# Review of antibody Fv substitutions against an ABM domain-containing protein

The target was an ABM domain-containing protein.

Target sequence: MLLIIGTIRLPPDRLDEARPVMERMVRASRAEDGCLEYSYAQDVLDPGLIRITEVWRARPALDAHFRSPHLADWRASWPGLGIGERNLVLYEAGEAMPT

Starting Fv, numbered sequentially along each chain: VH: QVQLVQSGAEVKKPGSSVKVSCKASGYTYLFYEIHWVRQAPGQGLEWMGIIEVLSGYPYYNQRFKGRVTITADESTSTAYMELSSLRSEDTAVYYCARGDYNDNYLDYWGQGTLVTVSS VL: DIVMTQTPLSLSVTPGQPASISCRSSQSDLMSDGKRLLHWYLQKPGQSPQLLIYKASNRASGVPDRFSGSGSGTDFTLKISRVEAEDVGVYYCMQGPVFLATFGQGTKLEIK

Backbone model:
């Protein structure tokens, strides 16, 4: 499995404007074949920080995601929304195990 | 070794176009960005644009909108910058540079490509 | 549009003396300290630019410890504790939010 864990930052007063754009991105990404998790969450201690969690079945699914129209639209919106900082890291992980 | 090797110097007439290539090696091409920066003679650095290599989506300095096209070919690890409707003011050295995916700093630079626009 | 203003635009320094270069961003509405966005480059005579300092204060690989960066918000500083002949060139700051970048005008450093 492949995991993407990280954050993006935008001005807190732009969050209401960004929310419908983020919702479209999340909904479209969750509908992709091979997407096991796709979530954006506001950090409780830092209102301008959005935490991102993605889980992908395998590399071909992640590659298709990076070339998707909804990703391109999402990334194109970043300058206008004031999204100027990101910290996203890809991890290769073994099989998920229940705990 | 990380390397960015650019195409050779070009002499162009006003109104024509130029396409500069930037071939990357020594790293996983898809995990970095490619920026284009130019420097006119005796002048400072001017940022032209970036391509997000994974998506193939370019972002441009608004000063060049409509004249610059940035593309990438994953199969050859090569980025391209095309500047159209050339003017004498476009005479410059054109650099490509590798940008950190997250923090956008330009850690490796190509050797530069001199483009001379003269009649 | 973001404007990056460097001061001074030119420096003439006796070898062994300190040097200091300021960089100011016109963007005053950042909701972070701006350190992750601010980078410094050196262009030596006849060479391509090279990364000097990234994220305000981190030295790039191979950069001597006489170079240091500091600052936050809209105001950043590059310091050279003891200038050497090899430090000659033009210094640029750059503010680099994701998918955008803006260079300062450059500061030319010369040896007196």
């Amino acid at each position: 499995m492949l995991l993407i864990i990280g954050t993006i930052r935008l001005p807190p007063d732009r969050l209401d404007e960004a929310r419908p754009v983020m919702e479209r991105m999340v909904r479209a990404s969750r509908a992709e074949d091979g997407c096991l998790e796709y979530s954006y969450a506001q950090d409780v201690l830092d209102p301008g920080l959005i935490r991102i969690t993605e889980v992908w079945r395998a590399r071909p699914a992640l590659d298709a995601h990076f070339r998707s129209p909804h990703l391109a639209d999402w990334r194109a919106s970043w300058p206008g929304l004031g999204i100027g900082e990101r910290n996203l890291v890809l991890y290769e992980a073994g099989e998920a195990m229940p705990t | 070794q990380v390397q960015l090797v650019q195409s050779g110097a070009e002499v162009k007439k006003p109104g024509s176009s130029v396409k500069v290539s930037c071939k990357a090696s020594g790293y996983t091409y898809l995990f970095y960005e490619i920026h284009w920066v130019r420097q006119a003679p005796g002048q400072g650095l001017e940022w032209m644009g970036i391509i997000e290599v994974l998506s193939g989506y370019p972002y441009y300095n608004q000063r060049f909108k409509g004249r610059v096209t940035i593309t990438a070919d994953e199969s050859t690890s090569t980025a391209y910058m095309e500047l159209s409707s050339l003017r004498s003011e476009d005479t410059a050295v054109y650099y490509c540079a590798r940008g950190d995916y997250n923090d956008n700093y330009l850690d490796y630079w190509g050797q530069g490509t001199l483009v001379t626009v003269s009649s | 549009d973001i404007v990056m203003t460097q001061t001074p635009l030119s420096l003439s320094v006796t070898p062994g003396q300190p040097a200091s270069i300021s960089c100011r961003s016109s963007q005053s509405d950042l909701m972070s300290d701006g350190k992750r966005l601010l980078h410094w480059y050196l262009q030596k005579p006849g060479q391509s630019p090279q990364l000097l300092i990234y994220k305000a204060s981190n030295r790039a690989s191979g950069v001597p410890d006489r170079f240091s960066g500091s600052g936050s918000g809209t105001d950043f500083t590059l310091k050279i504790s003891r200038v050497e002949a090899e430090d000659v060139g033009v210094y640029y700051c750059m503010q680099g939010p994701v998918f955008l970048a803006t260079f300062g005008q450059g500061t030319k450093l010369e040896i007196k």

All structures and binding effects described here were computed, and none was measured.

## Light chain: L to D at position 37

The first mutant replaced light L37, a CDR-L1 residue that rested against target E85, with aspartate. Its predicted grip on the target loosened, and the starting design remained the incumbent.

Light D37 made no lasting target contact. Light R36 gained packing against target E85, but light P97 came away from target G84, and light V98 from target R86. A carboxylate beside the target's glutamate was probably repelled where leucine could sit comfortably.

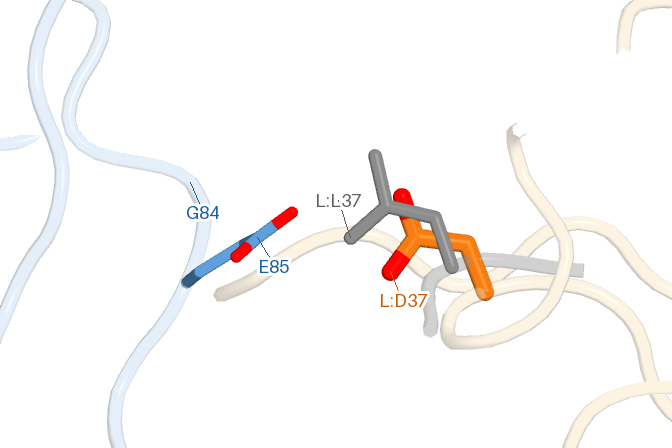
Light L to D at position 37, with the old side chain in gray, the new one in orange, and target G84 and E85 in blue. These views use one predicted model apiece and draw its polar contacts as dashes; the discussion ignores those that don't recur across predictions.

## Heavy chain: S to T at position 55

Heavy S55 in CDR-H2, which only grazed target F66, became threonine. The predicted consequence was stronger binding, and this mutant became the incumbent.

Heavy T55 packed against F66 and L71 on the target's helical surface. Threonine keeps the hydroxyl and adds a methyl group, which plausibly supplied enough nonpolar bulk to reach this hydrophobic patch.

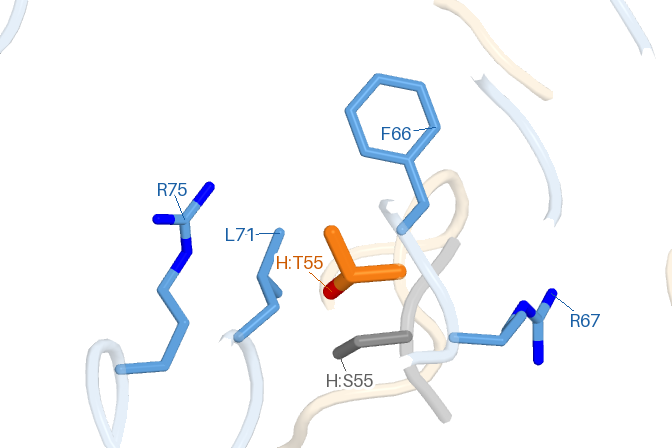
Heavy S to T at position 55, with target F66, R67, L71 and R75.

## Heavy chain: E to S at position 52

Heavy E52 in CDR-H2 formed salt bridges with target R75 and R86, and this mutant put serine in its place. Of the two designs, the incumbent was by far the better predicted binder.

Heavy S52 merely brushed target R75, and heavy Y59 lost its packing on target P79. New packing, of heavy F31 on target F66 and L90 and of heavy Y101 on target L88, did not compensate. The likely cost was the loss of a negative charge that reached both arginines.

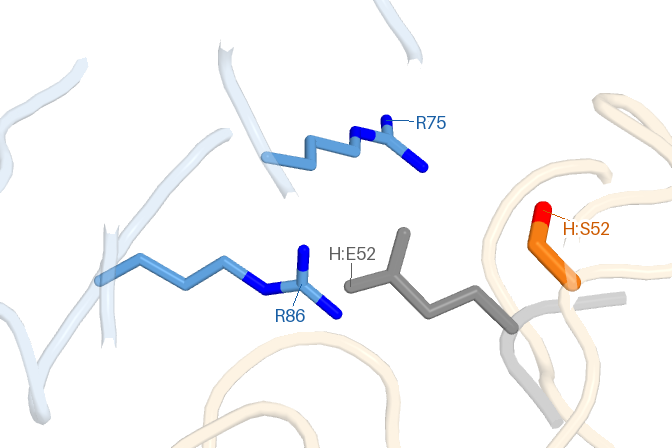
Heavy E to S at position 52, with target R75 and R86.

## Heavy chain: E to W at position 52

The same heavy E52, paired with target R75 and R86, was changed to tryptophan. Computed binding strength seemed far lower than for the incumbent.

Heavy W52 lay against target F66, and the pose shifted. The indole found a hydrophobic partner, but it could not replace the salt bridges, and its bulk may have displaced the Fv.

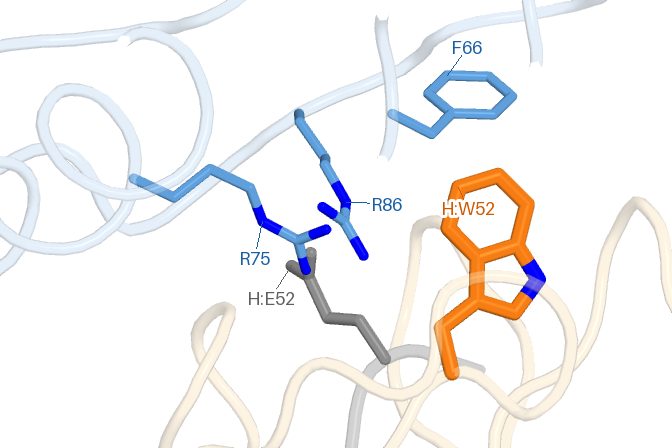
Heavy E to W at position 52, with target F66, R75 and R86.

## Heavy chain: N to T at position 102

Threonine replaced heavy N102 in CDR-H3, which packed against target N87 and hydrogen-bonded to both that residue and the backbone of target L88. The mutant's interface was predicted to bind far worse than the incumbent's.

No reliable pose emerged, so the new contacts could not be read. Threonine is polar, but its short, branched side chain probably could not reproduce the amide's bonds to the target strand.

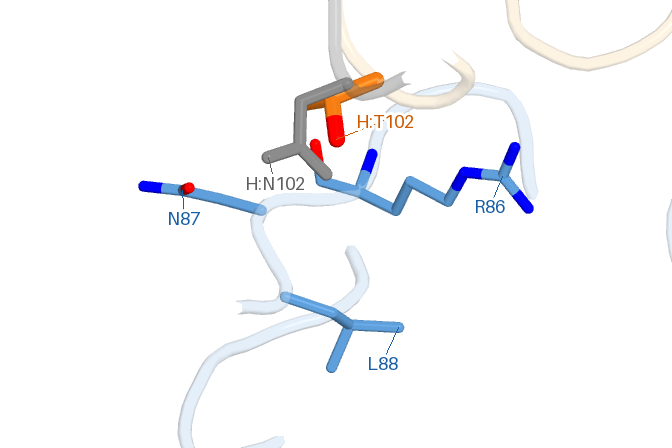
Heavy N to T at position 102, laid onto the incumbent's pose, with target R86, N87 and L88.

## Heavy chain: Y to R at position 101

Heavy Y101 in CDR-H3, which lay against target R86 and made a backbone hydrogen bond to it, became arginine. The modelled grip loosened sharply relative to the incumbent.

The backbone bond survived, but the packing was gone and heavy R101 brought a positive charge close to target R86. Repulsion probably compounded the loss of the aromatic ring.

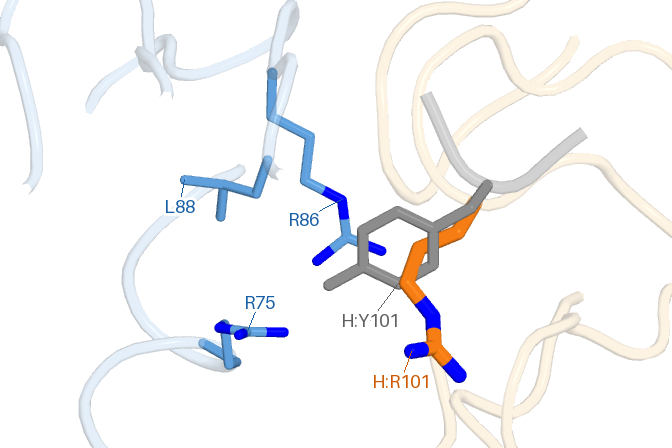
Heavy Y to R at position 101, with target R75, R86 and L88.

## Heavy chain: E to Y at position 52

Tyrosine was substituted for heavy E52, the salt-bridge partner of target R75 and R86. The computed consequence was much weaker binding than the incumbent's.

The mutant could not be placed on the target with confidence. As with serine and tryptophan, the missing charge was the simplest explanation, since small and large neutral residues had both fared badly.

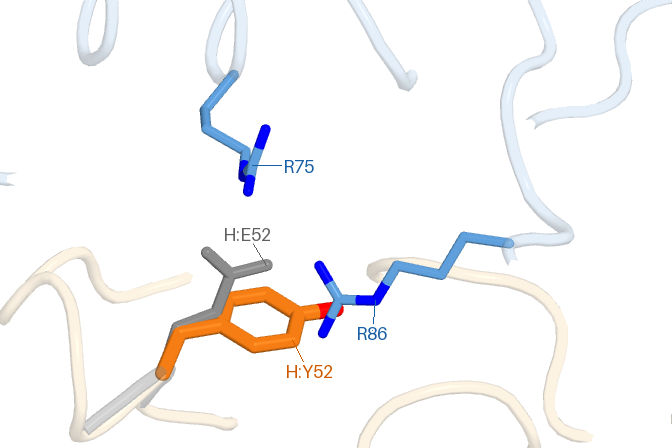
Heavy E to Y at position 52, laid onto the incumbent's pose, with target R75 and R86.

## Heavy chain: N to F at position 102

Heavy N102, hydrogen-bonded to target N87 and the L88 backbone, was exchanged for phenylalanine. Between incumbent and mutant, the better predicted binder was the incumbent.

The Fv adopted a different pose, with heavy F102 against target I4, L88, V89 and L90. This nonpolar surface suited the ring, but apparently did not repay the loss of the amide's hydrogen bonds and the original arrangement.

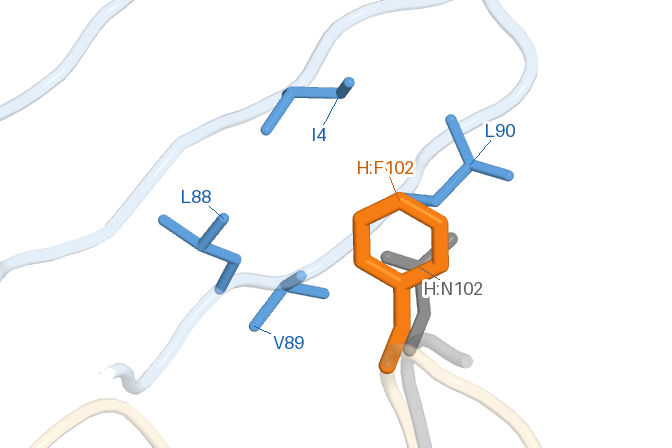
Heavy N to F at position 102, with the incumbent laid onto the mutant's pose beside target I4, L88, V89 and L90.

## Heavy chain: Y to N at position 101

Asparagine took the place of heavy Y101, which held target R86 through packing and a backbone hydrogen bond. Predicted binding strength seemed lower than for the incumbent.

Heavy N101 kept only the backbone bond. Hydrogen bonds appeared from heavy N102 to target R86 and from light R36 to target N87, while heavy E52 lost its salt bridge to target R86 and heavy Y59 its packing on target R75. The ring may therefore have helped position the arginines for neighbouring binder residues.

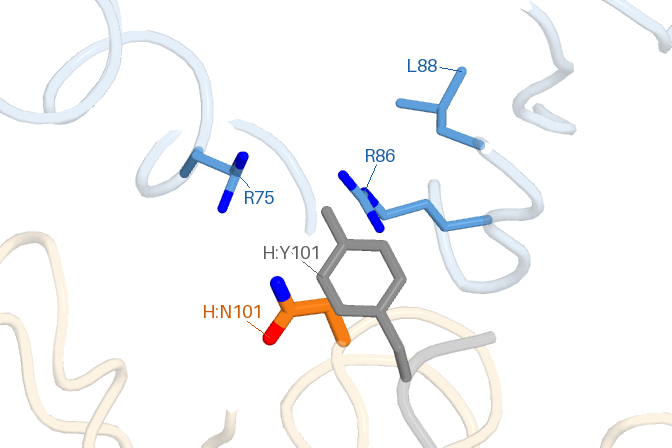
Heavy Y to N at position 101, with target R75, R86 and L88.

## Heavy chain: Y to Q at position 101

Heavy Y101, the packing partner of target R86, was next changed to glutamine. This interface was expected to bind far worse than the incumbent's.

The pose was too uncertain to interpret. A flexible amide was presumably a poor stand-in for a flat ring, though no contacts explained why it cost more than asparagine.

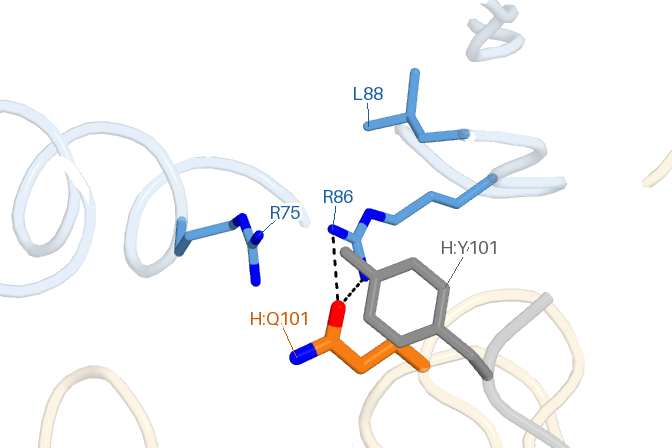
Heavy Y to Q at position 101, with target R75, R86 and L88.

## Heavy chain: N to D at position 102

Aspartate replaced heavy N102, which bonded to target N87 and the backbone of target L88. The mutant's predicted grip was far looser than the incumbent's.

There was no dependable model of the complex. Aspartate has nearly the shape of asparagine, but its side chain is charged and cannot donate a hydrogen bond, suggesting that this site needed a donor, a neutral group or both.

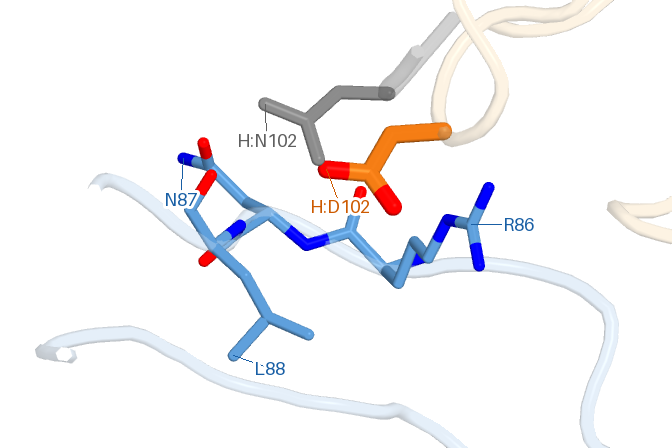
Heavy N to D at position 102, laid onto the incumbent's pose, with target R86, N87 and L88.

## Heavy chain: N to M at position 102

Heavy N102, with its polar contacts to target N87 and L88, became methionine. The modelled consequence was greatly weakened binding compared with the incumbent.

Again the placement was uncertain. Methionine offers reach and flexibility but little hydrogen bonding, so the result fitted a preference for the amide, as the other substitutions here had.

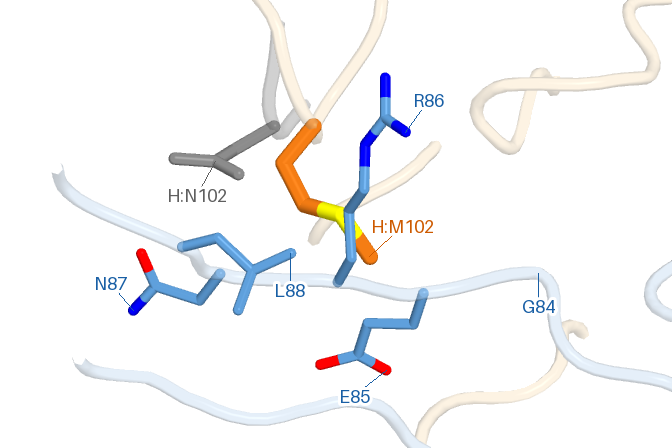
Heavy N to M at position 102, laid onto the incumbent's pose, with target G84 through L88.

## Heavy chain: E to N at position 33

Heavy E33 in CDR-H1, which formed a salt bridge with target R86, was changed to asparagine. Of the two designs, the mutant was the better predicted binder, and it became the incumbent, carrying heavy N33 and T55.

Heavy N33 hardly contacted target R86, so its contacts did not explain the gain. Heavy E52 already paired with that arginine, and a second carboxylate nearby may have cost more in desolvation and repulsion than it returned.

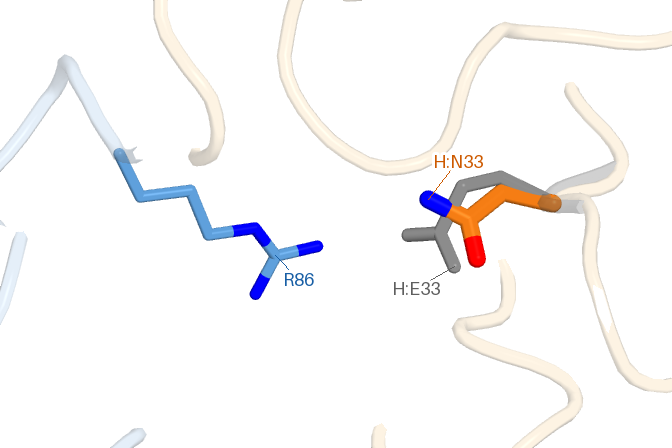
Heavy E to N at position 33, with target R86.

## Heavy chain: Y to D at position 101

In the new incumbent, heavy Y101 hydrogen-bonded to target R75 and R86, alongside its packing and backbone bond to the latter. With aspartate there, computed binding strength seemed far lower.

Heavy D101 retained just the backbone bond. Heavy E52 lost its bridge to target R86, and heavy T55 left target F66 and L71. Contacts formed between heavy Y59 and target A76, heavy N102 and target R86, and light R36 and target N87. Even beside arginines, a negative charge apparently could not replace the phenol ring.

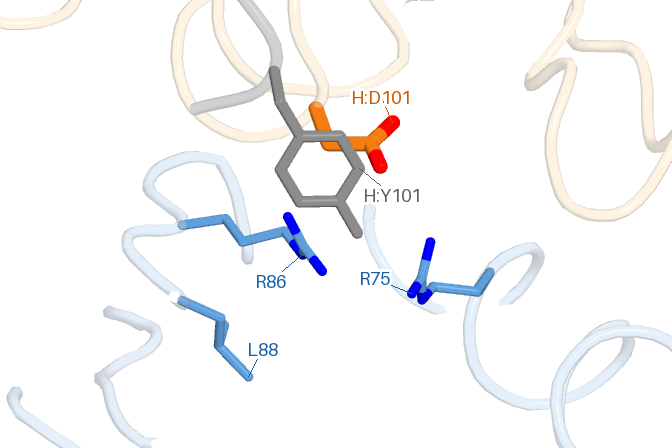
Heavy Y to D at position 101, with target R75, R86 and L88.

## Heavy chain: Y to N at position 101, alongside heavy N33

Asparagine was tried again in place of heavy Y101, which now engaged both target R75 and R86. The resulting interface was predicted to bind far worse than the incumbent's.

Heavy N101 kept only the backbone bond to target R86, and the same new contacts appeared elsewhere as with aspartate. Heavy E52 lost its bridge to target R86, heavy T55 its packing on target F66, and heavy Y57 its packing on target A72. The penalty was larger than before, perhaps because the tyrosine contributed more in this background.

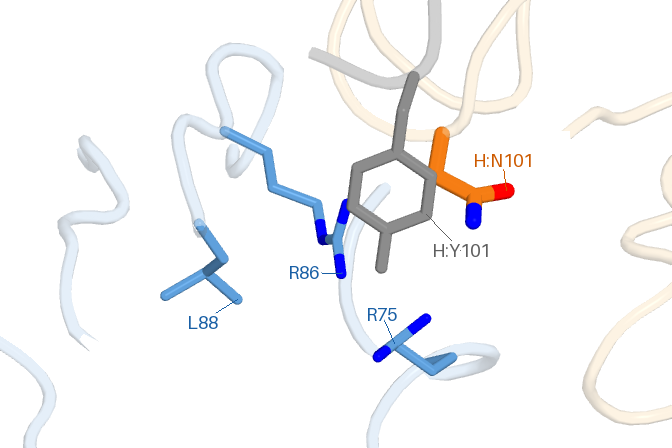
Heavy Y to N at position 101, with target R75, R86 and L88.

## Light chain: G to A at position 96

Light G96 in CDR-L3, which had no persistent contact with the target, became alanine. The predicted grip tightened, and this mutant became the incumbent, retaining heavy N33 and T55.

Light A96 made no persistent contact either, although light R36 gained packing on target N87. The benefit was probably indirect: alanine restricts the backbone more than glycine and may have steadied the loop bearing light P97, V98 and F99.

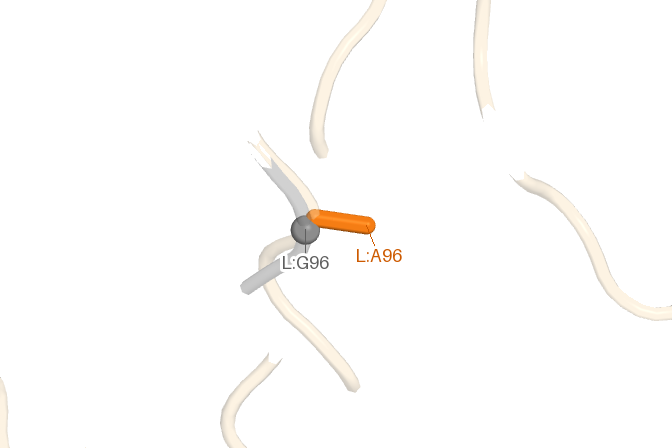
Light G to A at position 96, with no target residue near enough to be drawn.

## Light chain: P to D at position 97

Aspartate replaced light P97, which sat against target G84. The predicted consequence was much weaker binding, and the incumbent was kept.

Light D97 still touched target G84, but light F99 no longer did. That small change hardly accounted for so large an effect. Proline may have held CDR-L3 in shape, and an acid close to target E85 may also have been unfavourable.

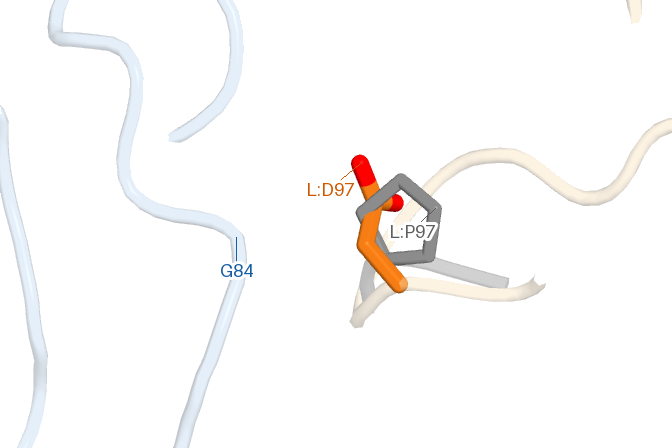
Light P to D at position 97, with target G84.

## The substitutions carried forward

The best design overall combined heavy S to T at position 55, heavy E to N at position 33 and light G to A at position 96. It was predicted to bind far better than the start, and its interface was modelled with confidence.

Final Fv: VH: QVQLVQSGAEVKKPGSSVKVSCKASGYTYLFYNIHWVRQAPGQGLEWMGIIEVLTGYPYYNQRFKGRVTITADESTSTAYMELSSLRSEDTAVYYCARGDYNDNYLDYWGQGTLVTVSS VL: DIVMTQTPLSLSVTPGQPASISCRSSQSDLMSDGKRLLHWYLQKPGQSPQLLIYKASNRASGVPDRFSGSGSGTDFTLKISRVEAEDVGVYYCMQAPVFLATFGQGTKLEIK

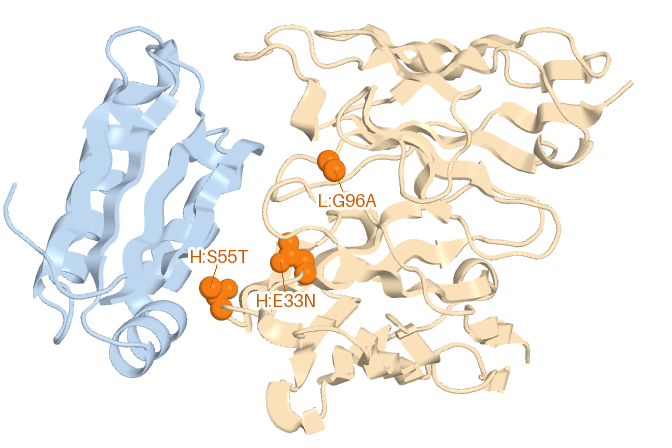
The whole final complex, with the target in pale blue, the binder in pale orange and the side chains that differ from the start as orange spheres.

## What the predictions favoured against this target

The modelled interface centred on target R75 and the target strand from G84 to L88. The predictions favoured glutamate at heavy 52 to bridge target R75 and R86, tyrosine at heavy 101 to pack and hydrogen-bond at the same site, and asparagine at heavy 102 to bond with target N87 and the L88 backbone. Every replacement tried at these positions lowered predicted binding. More negative charge was not automatically useful, since neutral asparagine was preferred at heavy 33.

Around that core, the predictions favoured threonine at heavy 55 against target F66 and L71, leucine at light 37 beside target E85, and alanine and proline at light 96 and 97, probably for loop shape. Light V98 and F99 covered the target surface around W78 and G84, and heavy Y57 and Y59 lay along the helix around target R75, though none of these was varied.

The substitutions to avoid, on these predictions, were those that removed the charge at heavy 52, the tyrosine ring at heavy 101 or the amide at heavy 102, placed a positive charge beside target R86, or introduced an acid at light 37 or 97.